# Designing a nanobody against a Microbacteriaceae Dabb family protein

The surface this nanobody covers is a helical stretch of a Dabb family protein from Microbacteriaceae, together with the neighbouring strands and a short loop. Structures and outcomes all come from computer prediction, and none has been checked by experiment.

Target sequence, possibly one domain of the protein: MLKHIVTWKMNGETAADRAQQAGEVAAALRGMEGKIPQLKHLEVHVNELDGYDNWDVALITEFADADALAEYVVHPAHQEVVSIVKARSAGRAGVDATV

Starting nanobody: EVQLQASGGGLVQAGGSLRLSCAASGSGVSVLRMAWYRQSPGKERELVAKSLAGKTTYADSVKGRFTISNDAAKNTVDLQMNSLKPEDTAVYYCNALARSGDDWLVDYSEVWGQGTQVTVSS

A model of the two together, with the target as the first chain:
Amino acid sequence: MLKHIVTWKMNGETAADRAQQAGEVAAALRGMEGKIPQLKHLEVHVNELDGYDNWDVALITEFADADALAEYVVHPAHQEVVSIVKARSAGRAGVDATV
Amino acid sequence: EVQLQASGGGLVQAGGSLRLSCAASGSGVSVLRMAWYRQSPGKERELVAKSLAGKTTYADSVKGRFTISNDAAKNTVDLQMNSLKPEDTAVYYCNALARSGDDWLVDYSEVWGQGTQVTVSS
Repeated sequence: MLKHIVTWKMNGETAADRAQQAGEVAAALRGMEGKIPQLKHLEVHVNELDGYDNWDVALITEFADADALAEYVVHPAHQEVVSIVKARSAGRAGVDATV
Repeated sequence: EVQLQASGGGLVQAGGSLRLSCAASGSGVSVLRMAWYRQSPGKERELVAKSLAGKTTYADSVKGRFTISNDAAKNTVDLQMNSLKPEDTAVYYCNALARSGDDWLVDYSEVWGQGTQVTVSS
């Protein structure tokens, strides 16, 4: 299985704005549940601890292989989420690893 | 924003060869997948060849005749087409899952090049 792990920073000006954005992004990500056949595992977390300069949202997903990940990328349900994240993101970091 | 430019099409006799080229442009382009598709009149667009994570895949109808290759120095992917047949006549499209470096905030998206006509005469 290929793990696709992504974190984002929100772009809001205040901590309250960034918390709101994180909730919206997390909801959009969770909304992909059941819509994308290649998406074998979907796990979404909003950061809960202050003081370590943590990023705001984490996505942990699993796919059969890189071909399945590519199909997820082009899927309409994923593309809707990309639009929501793009409007709210100040940064993205990702790791892809076989487990 | 990533853009794809496809070239190298033309008219060729059956049994001949052509080399198609697809160039990805944009600031700091990162490419997950490059692919070639083709569309014959009255048919749906079909995958011809793809390169993903260093692995290549071909449609059964072109295996052994077509070769996809990368040139990292030029940010290009080529399709070498040998032993061409009239049934290879189609508009060929390059396709990528890519992002520009100026857009590090988003995931990859799908990009299509303009088609290039390949015509194989009997």

Numbering runs sequentially along each chain, without an antibody numbering scheme. Every edit is in the binder, and each design is built on and compared with the current lead. At first this is the starting nanobody, which has no reliable placement on the target.

## 1. L105Y/Y108V

With L105Y/Y108V in CDR3, the design ranks worse. One position gains an aromatic ring and the other loses one. Neither version docks convincingly, so contacts cannot explain the drop, and both edits are discarded.

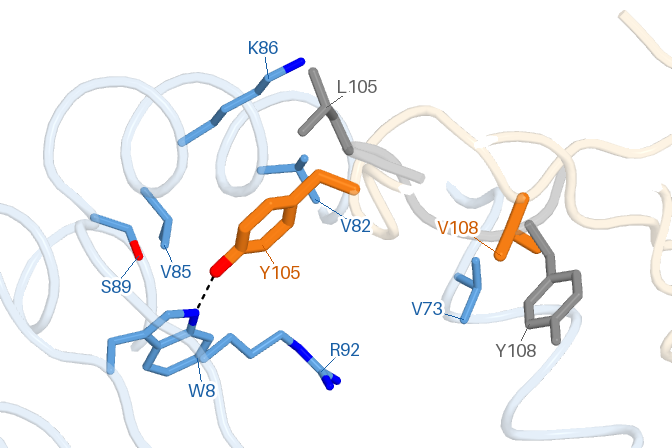
L105Y/Y108V near target W8, V73, K86 and R92, with the old binder laid onto the new pose, old side chains in gray, new ones in orange and target residues in blue. Throughout, dashed lines are the polar contacts of just the one model drawn; a bond that most other predictions lack is treated as absent in the text.

## 2. K50H/L97M

K50H in CDR2 and L97M in CDR3 leave the ranking about the same. Histidine removes most of a positive charge, and methionine is a more flexible hydrophobic residue than leucine. The binder's placement remains uncertain, and neither edit is kept.

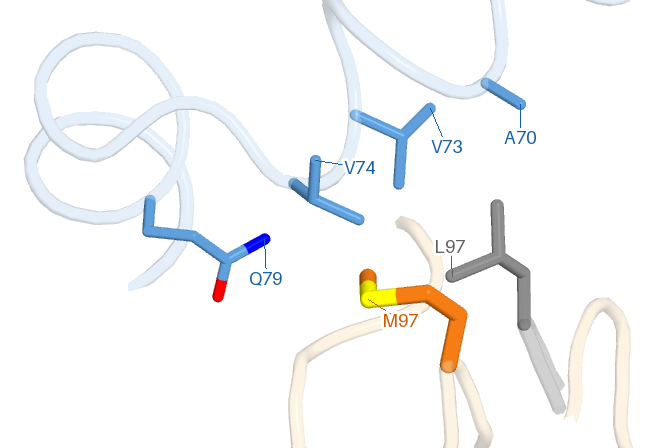
L97M with target A70, V73, V74 and Q79.

## 3. L105I

L105I makes no appreciable difference to the ranking. It shifts the branch of a hydrophobic CDR3 side chain closer to the backbone, and the binder still finds no dependable position. The starting nanobody remains the current lead.

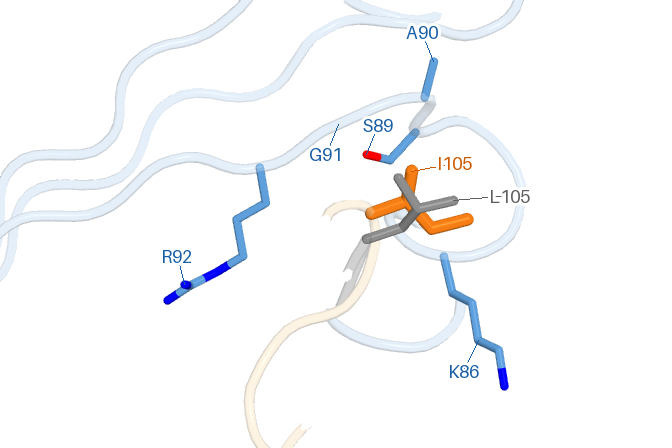
L105I beside target K86, S89, A90, G91 and R92.

## 4. L32K

L32K in CDR1 is expected to hurt. A long, charged side chain replaces a hydrophobic one, but without a trustworthy pose before or after, the loss cannot be traced to a contact. Leucine stays.

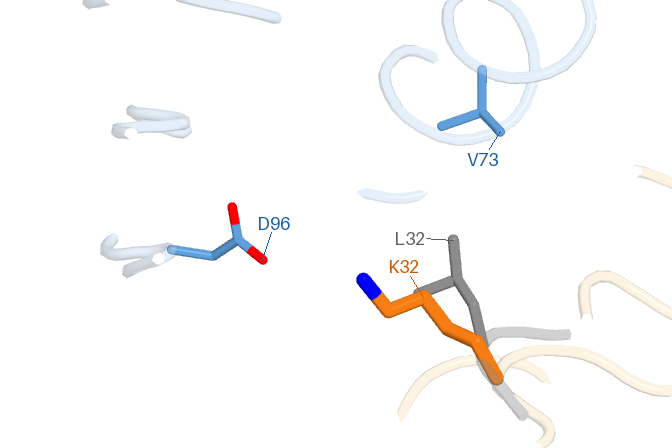
L32K with target V73 and D96.

## 5. L32F/E110Q

With L32F/E110Q, the modelled interface improves. The binder now has a defined pose, in which F32 in CDR1 rests on target L69 and A70, and Q110 in CDR3 lies against target V74.

Both edits plausibly suit this nonpolar helical surface: phenylalanine offers a broad ring, and glutamine avoids placing a charge against valine. Their contributions cannot be separated, and both enter the current lead.

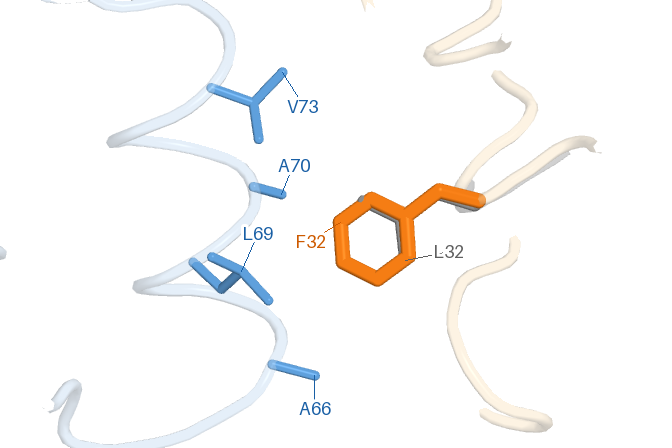
L32F with target A66, L69, A70 and V73.

## 6. V106D/S109Q

The CDR3 pair V106D/S109Q ranks about level with the current lead. Binder V106 packs against target V82, V85 and K86 and makes a backbone hydrogen bond to target R92, whereas D106 keeps only the packing on K86. Binder S109 just grazes target Q79, while the longer Q109 reaches target V82. Loss and gain may cancel, and the pair is set aside.

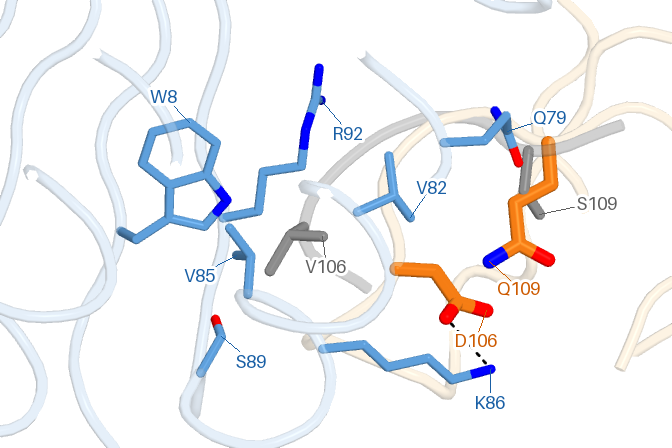
V106D/S109Q among target Q79, V82, V85, K86 and R92.

## 7. K50Y/R99D

K50Y/R99D leaves the modelled interaction essentially unchanged. In CDR2, the salt bridge from K50 to target D67 becomes a hydrogen bond from tyrosine. In CDR3, R99 sits near the like-charged target R92, and aspartate turns that encounter into a salt bridge.

Binder F32 also reaches target A66, and binder D107 and Y108 meet target H4. Trading one salt bridge for another may explain the lack of net gain. Neither edit carries forward.

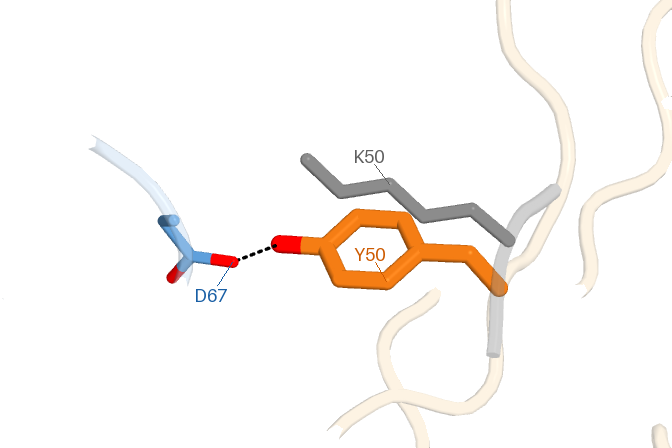
K50Y next to target D67.

## 8. F32L/L97S

F32L/L97S ranks far worse. In the current lead, F32 covers target L69 and A70, while L97 covers target A70, V73 and V74. With a smaller residue at 32 and a small polar one at 97, the pose becomes unreliable again. These positions probably form a joint hydrophobic anchor, though the blame cannot be divided. Both edits are dropped.

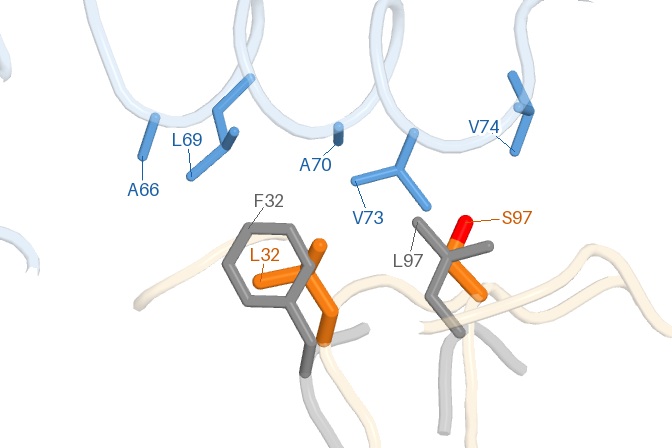
F32L/L97S with target A66, L69, A70, V73 and V74.

## 9. L105G/S109H

L105G/S109H is expected to enhance affinity greatly. Binder L105 only brushes target R92, whereas G105 lies lightly along target W8, V85, K86, S89, G91 and R92. At 109, a faint contact with target Q79 gives way to one with target V73. Binder R99 now packs against target R92.

Such light contacts hardly explain so large a gain. Glycine may let CDR3 settle more comfortably, but histidine could contribute too. This design becomes the current lead.

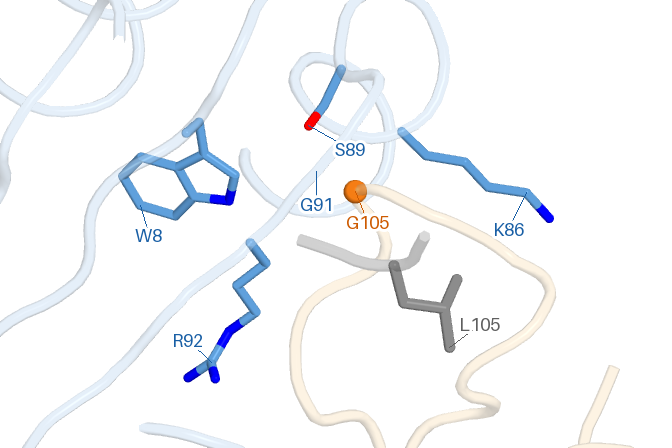
L105G with target W8, K86, S89, G91 and R92.

## 10. L52N/D103E

After L52N/D103E, the modelled interface deteriorates sharply. L52 in CDR2 packs on target A66 and D67. Asparagine still touches A66 and hydrogen bonds to its backbone and to D67. In CDR3, D103 skims target K86, while E103 has no lasting partner.

Binder K55 gains a salt bridge to target D67, and binder G105 a backbone hydrogen bond to target S89. These polar contacts may not repay the loss of leucine's hydrophobic surface, although E103 could also be responsible. The pair is discarded.

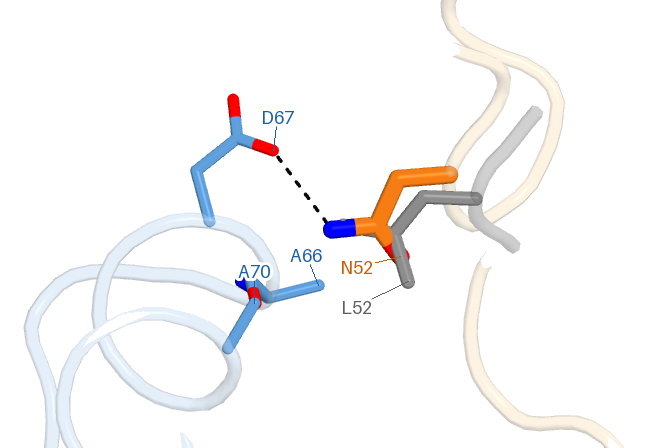
L52N beside target A66, D67 and A70.

## 11. G105A/Y108H

The modelled interaction gets much weaker with G105A/Y108H. In place of glycine's scattered light contacts, A105 packs on target S89, A90 and G91, with a backbone hydrogen bond to S89. Binder Y108 packs on target V73 and R92, but the smaller H108 merely brushes target V73 and H78.

Binder R99 also loses its packing on target R92, so reduced cover of that arginine is a possible cause. The current lead stands.

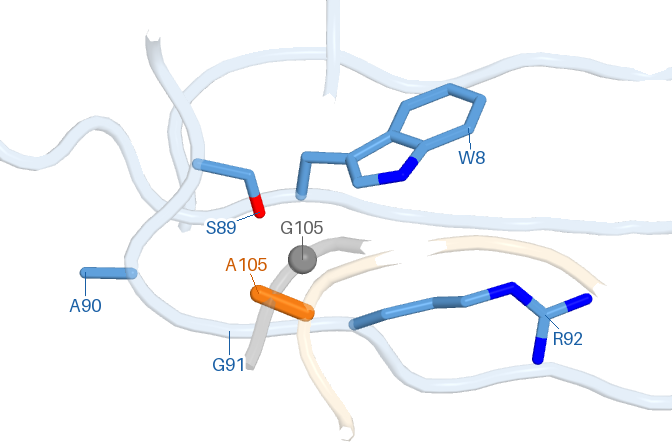
G105A with target W8, S89, A90, G91 and R92.

## 12. G105H/Q110A

G105H/Q110A is expected to hurt considerably. Binder H105 exchanges glycine's light contacts for a backbone hydrogen bond to target S89 and packing on target G91. Alanine at 110 appears too short to hold glutamine's contact with target V74, and binder R99 again stops packing on target R92. Either edit could account for the decline, and neither is retained.

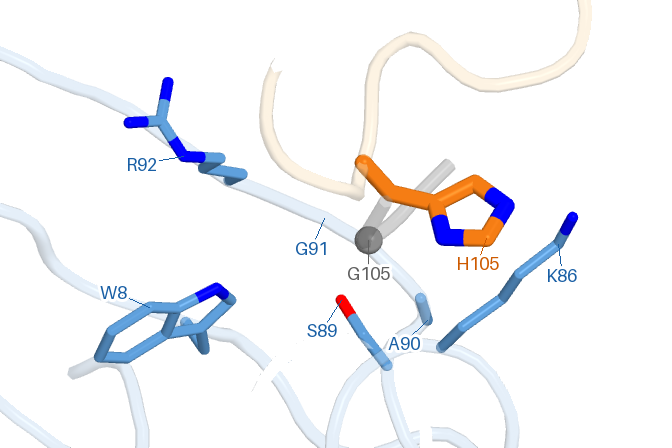
G105H near target K86, S89, A90, G91 and R92.

## 13. G105D/D107I

With G105D/D107I, the design ranks much worse. Binder D105 leans on target K86 instead of lying where glycine does. Binder D107 hydrogen bonds to target H78 and forms a salt bridge with target R92. Isoleucine can do neither, and packs on target V82 and V85 instead.

Binder V106 gains packing on target R92 as binder R99 loses it. The missing polar links are a likely cost, though not isolated here. The design is set aside.

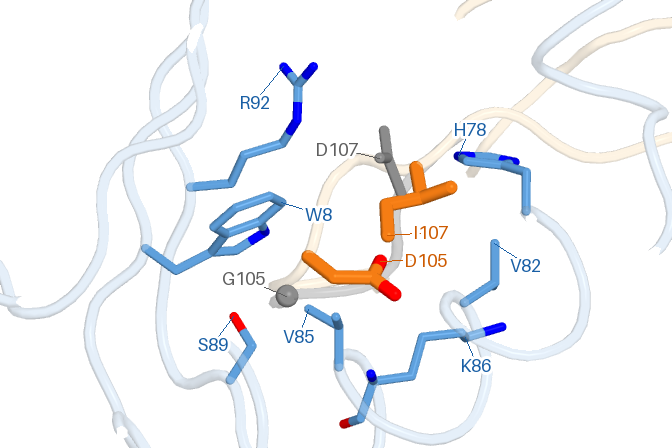
G105D/D107I among target H78, V82, V85, K86 and R92.

## 14. G105L/D107Q

G105L/D107Q is expected to reduce affinity substantially. Leucine at 105 trades glycine's contacts for packing on target A90. Neutral Q107 only grazes target W8 and R92, losing aspartate's salt bridge and its hydrogen bond to target H78. Binder R99 no longer packs on target R92.

Polarity alone may be insufficient at 107, but this design also undoes L105G. Both edits are dropped.

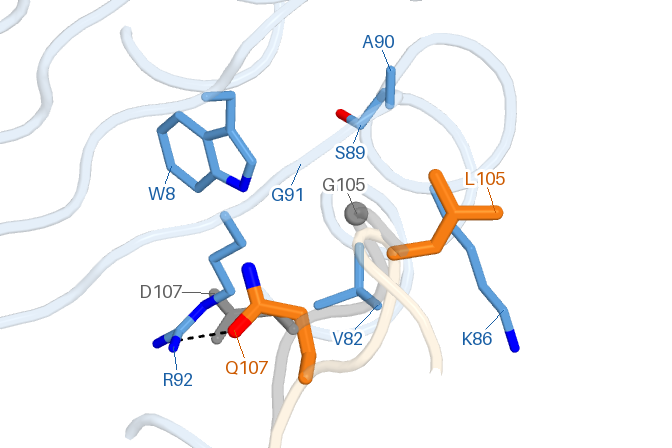
G105L/D107Q with target W8, K86, A90 and R92.

## 15. F32M/H109E

The modelled interface deteriorates with F32M/H109E. Methionine contacts target V73 rather than the L69 and A70 under phenylalanine's ring. Binder E109 packs on target V82, replacing histidine's slight contact with target V73.

Binder W104 gains a hydrogen bond between its backbone and that of target R92, and binder D107 reaches target V82, but binder R99 loses its packing on R92. The result fits a preference for a ring at 32 without proving it. The current lead is unchanged.

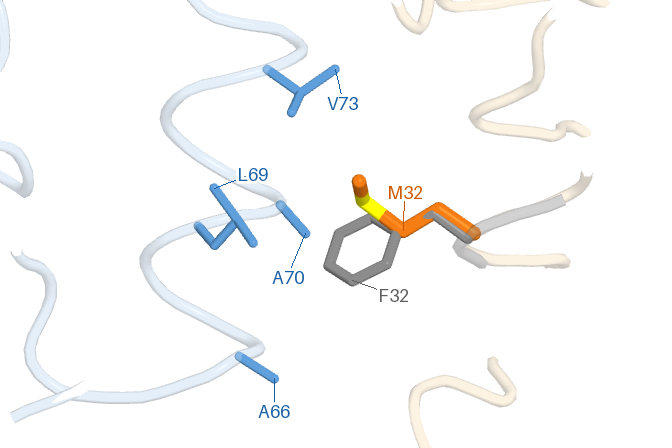
F32M with target A66, L69, A70 and V73.

## 16. G105D/V106G

With G105D/V106G, the modelled interaction gets stronger. Binder D105 replaces glycine's light contacts with a salt bridge to target K86, the residue that binder V106 packs against in the current lead. G106 instead makes a backbone hydrogen bond to target W8, and binder D107 gains packing on target W8 and V82.

G105D also appears in design 13, so its effect probably depends on its neighbours. Moving the glycine along may preserve the loop's flexibility while clearing aspartate's path to the lysine. Both edits join the current lead.

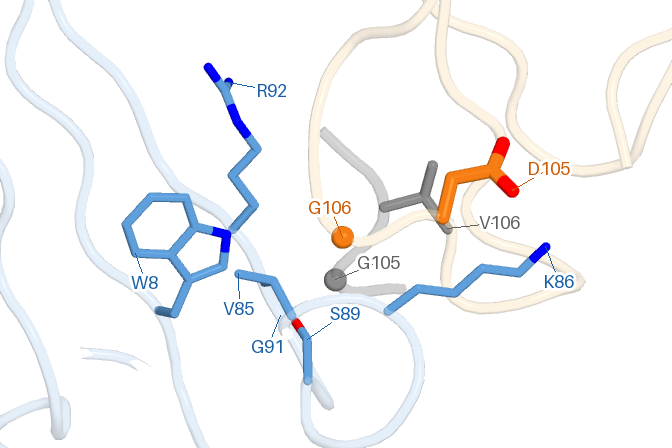
G105D/V106G with target W8, V85, K86 and R92.

## 17. W104F

W104F in CDR3 ranks better. Both rings pack on target A90, and the only other contact change is that binder Y108 leaves target V73. The smaller ring may fit the strand more easily, but the contacts do not explain the gain. The edit is kept.

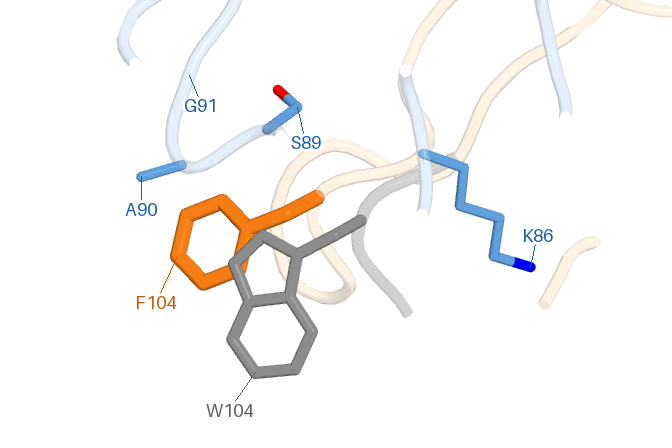
W104F beside target K86, S89, A90 and G91.

## The best design and what the target wants

Design 17 is the best overall, ranking far above the start with a confidently predicted interface. It carries L32F/W104F/L105D/V106G/S109H/E110Q.

Final nanobody: EVQLQASGGGLVQAGGSLRLSCAASGSGVSVFRMAWYRQSPGKERELVAKSLAGKTTYADSVKGRFTISNDAAKNTVDLQMNSLKPEDTAVYYCNALARSGDDFDGDYHQVWGQGTQVTVSS

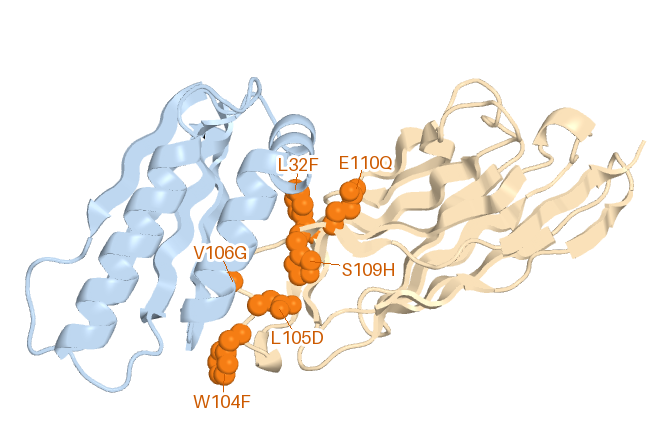
The whole final complex, with the target in pale blue, the binder in pale orange and side chains that differ from the start as orange spheres.

On the helical surface, the predictions favor hydrophobic cover: binder F32 on target L69 and A70, binder L97 on target A70, V73 and V74, and binder L52 on target A66 and D67. Around these, binder Q110 meets target V74, binder H109 meets target V82, and binder K50 pairs with target D67.

Toward the strands, they favor acidic residues flanking a glycine. Binder D105 pairs with target K86, binder G106 bonds through its backbone to target W8, and binder D107 links target H78 and R92. Binder Y108 and R99 also pack on R92, the latter despite its like charge. Over target A90, phenylalanine is preferred to tryptophan at binder 104.

The predictions argue against small or polar replacements at binder 52 and 97, losing the ring at 32 or the charge at 107, shrinking 108 or 110, and leaving neither 105 nor 106 as glycine. Most of this evidence comes from paired edits, so it supports combinations more firmly than individual residues.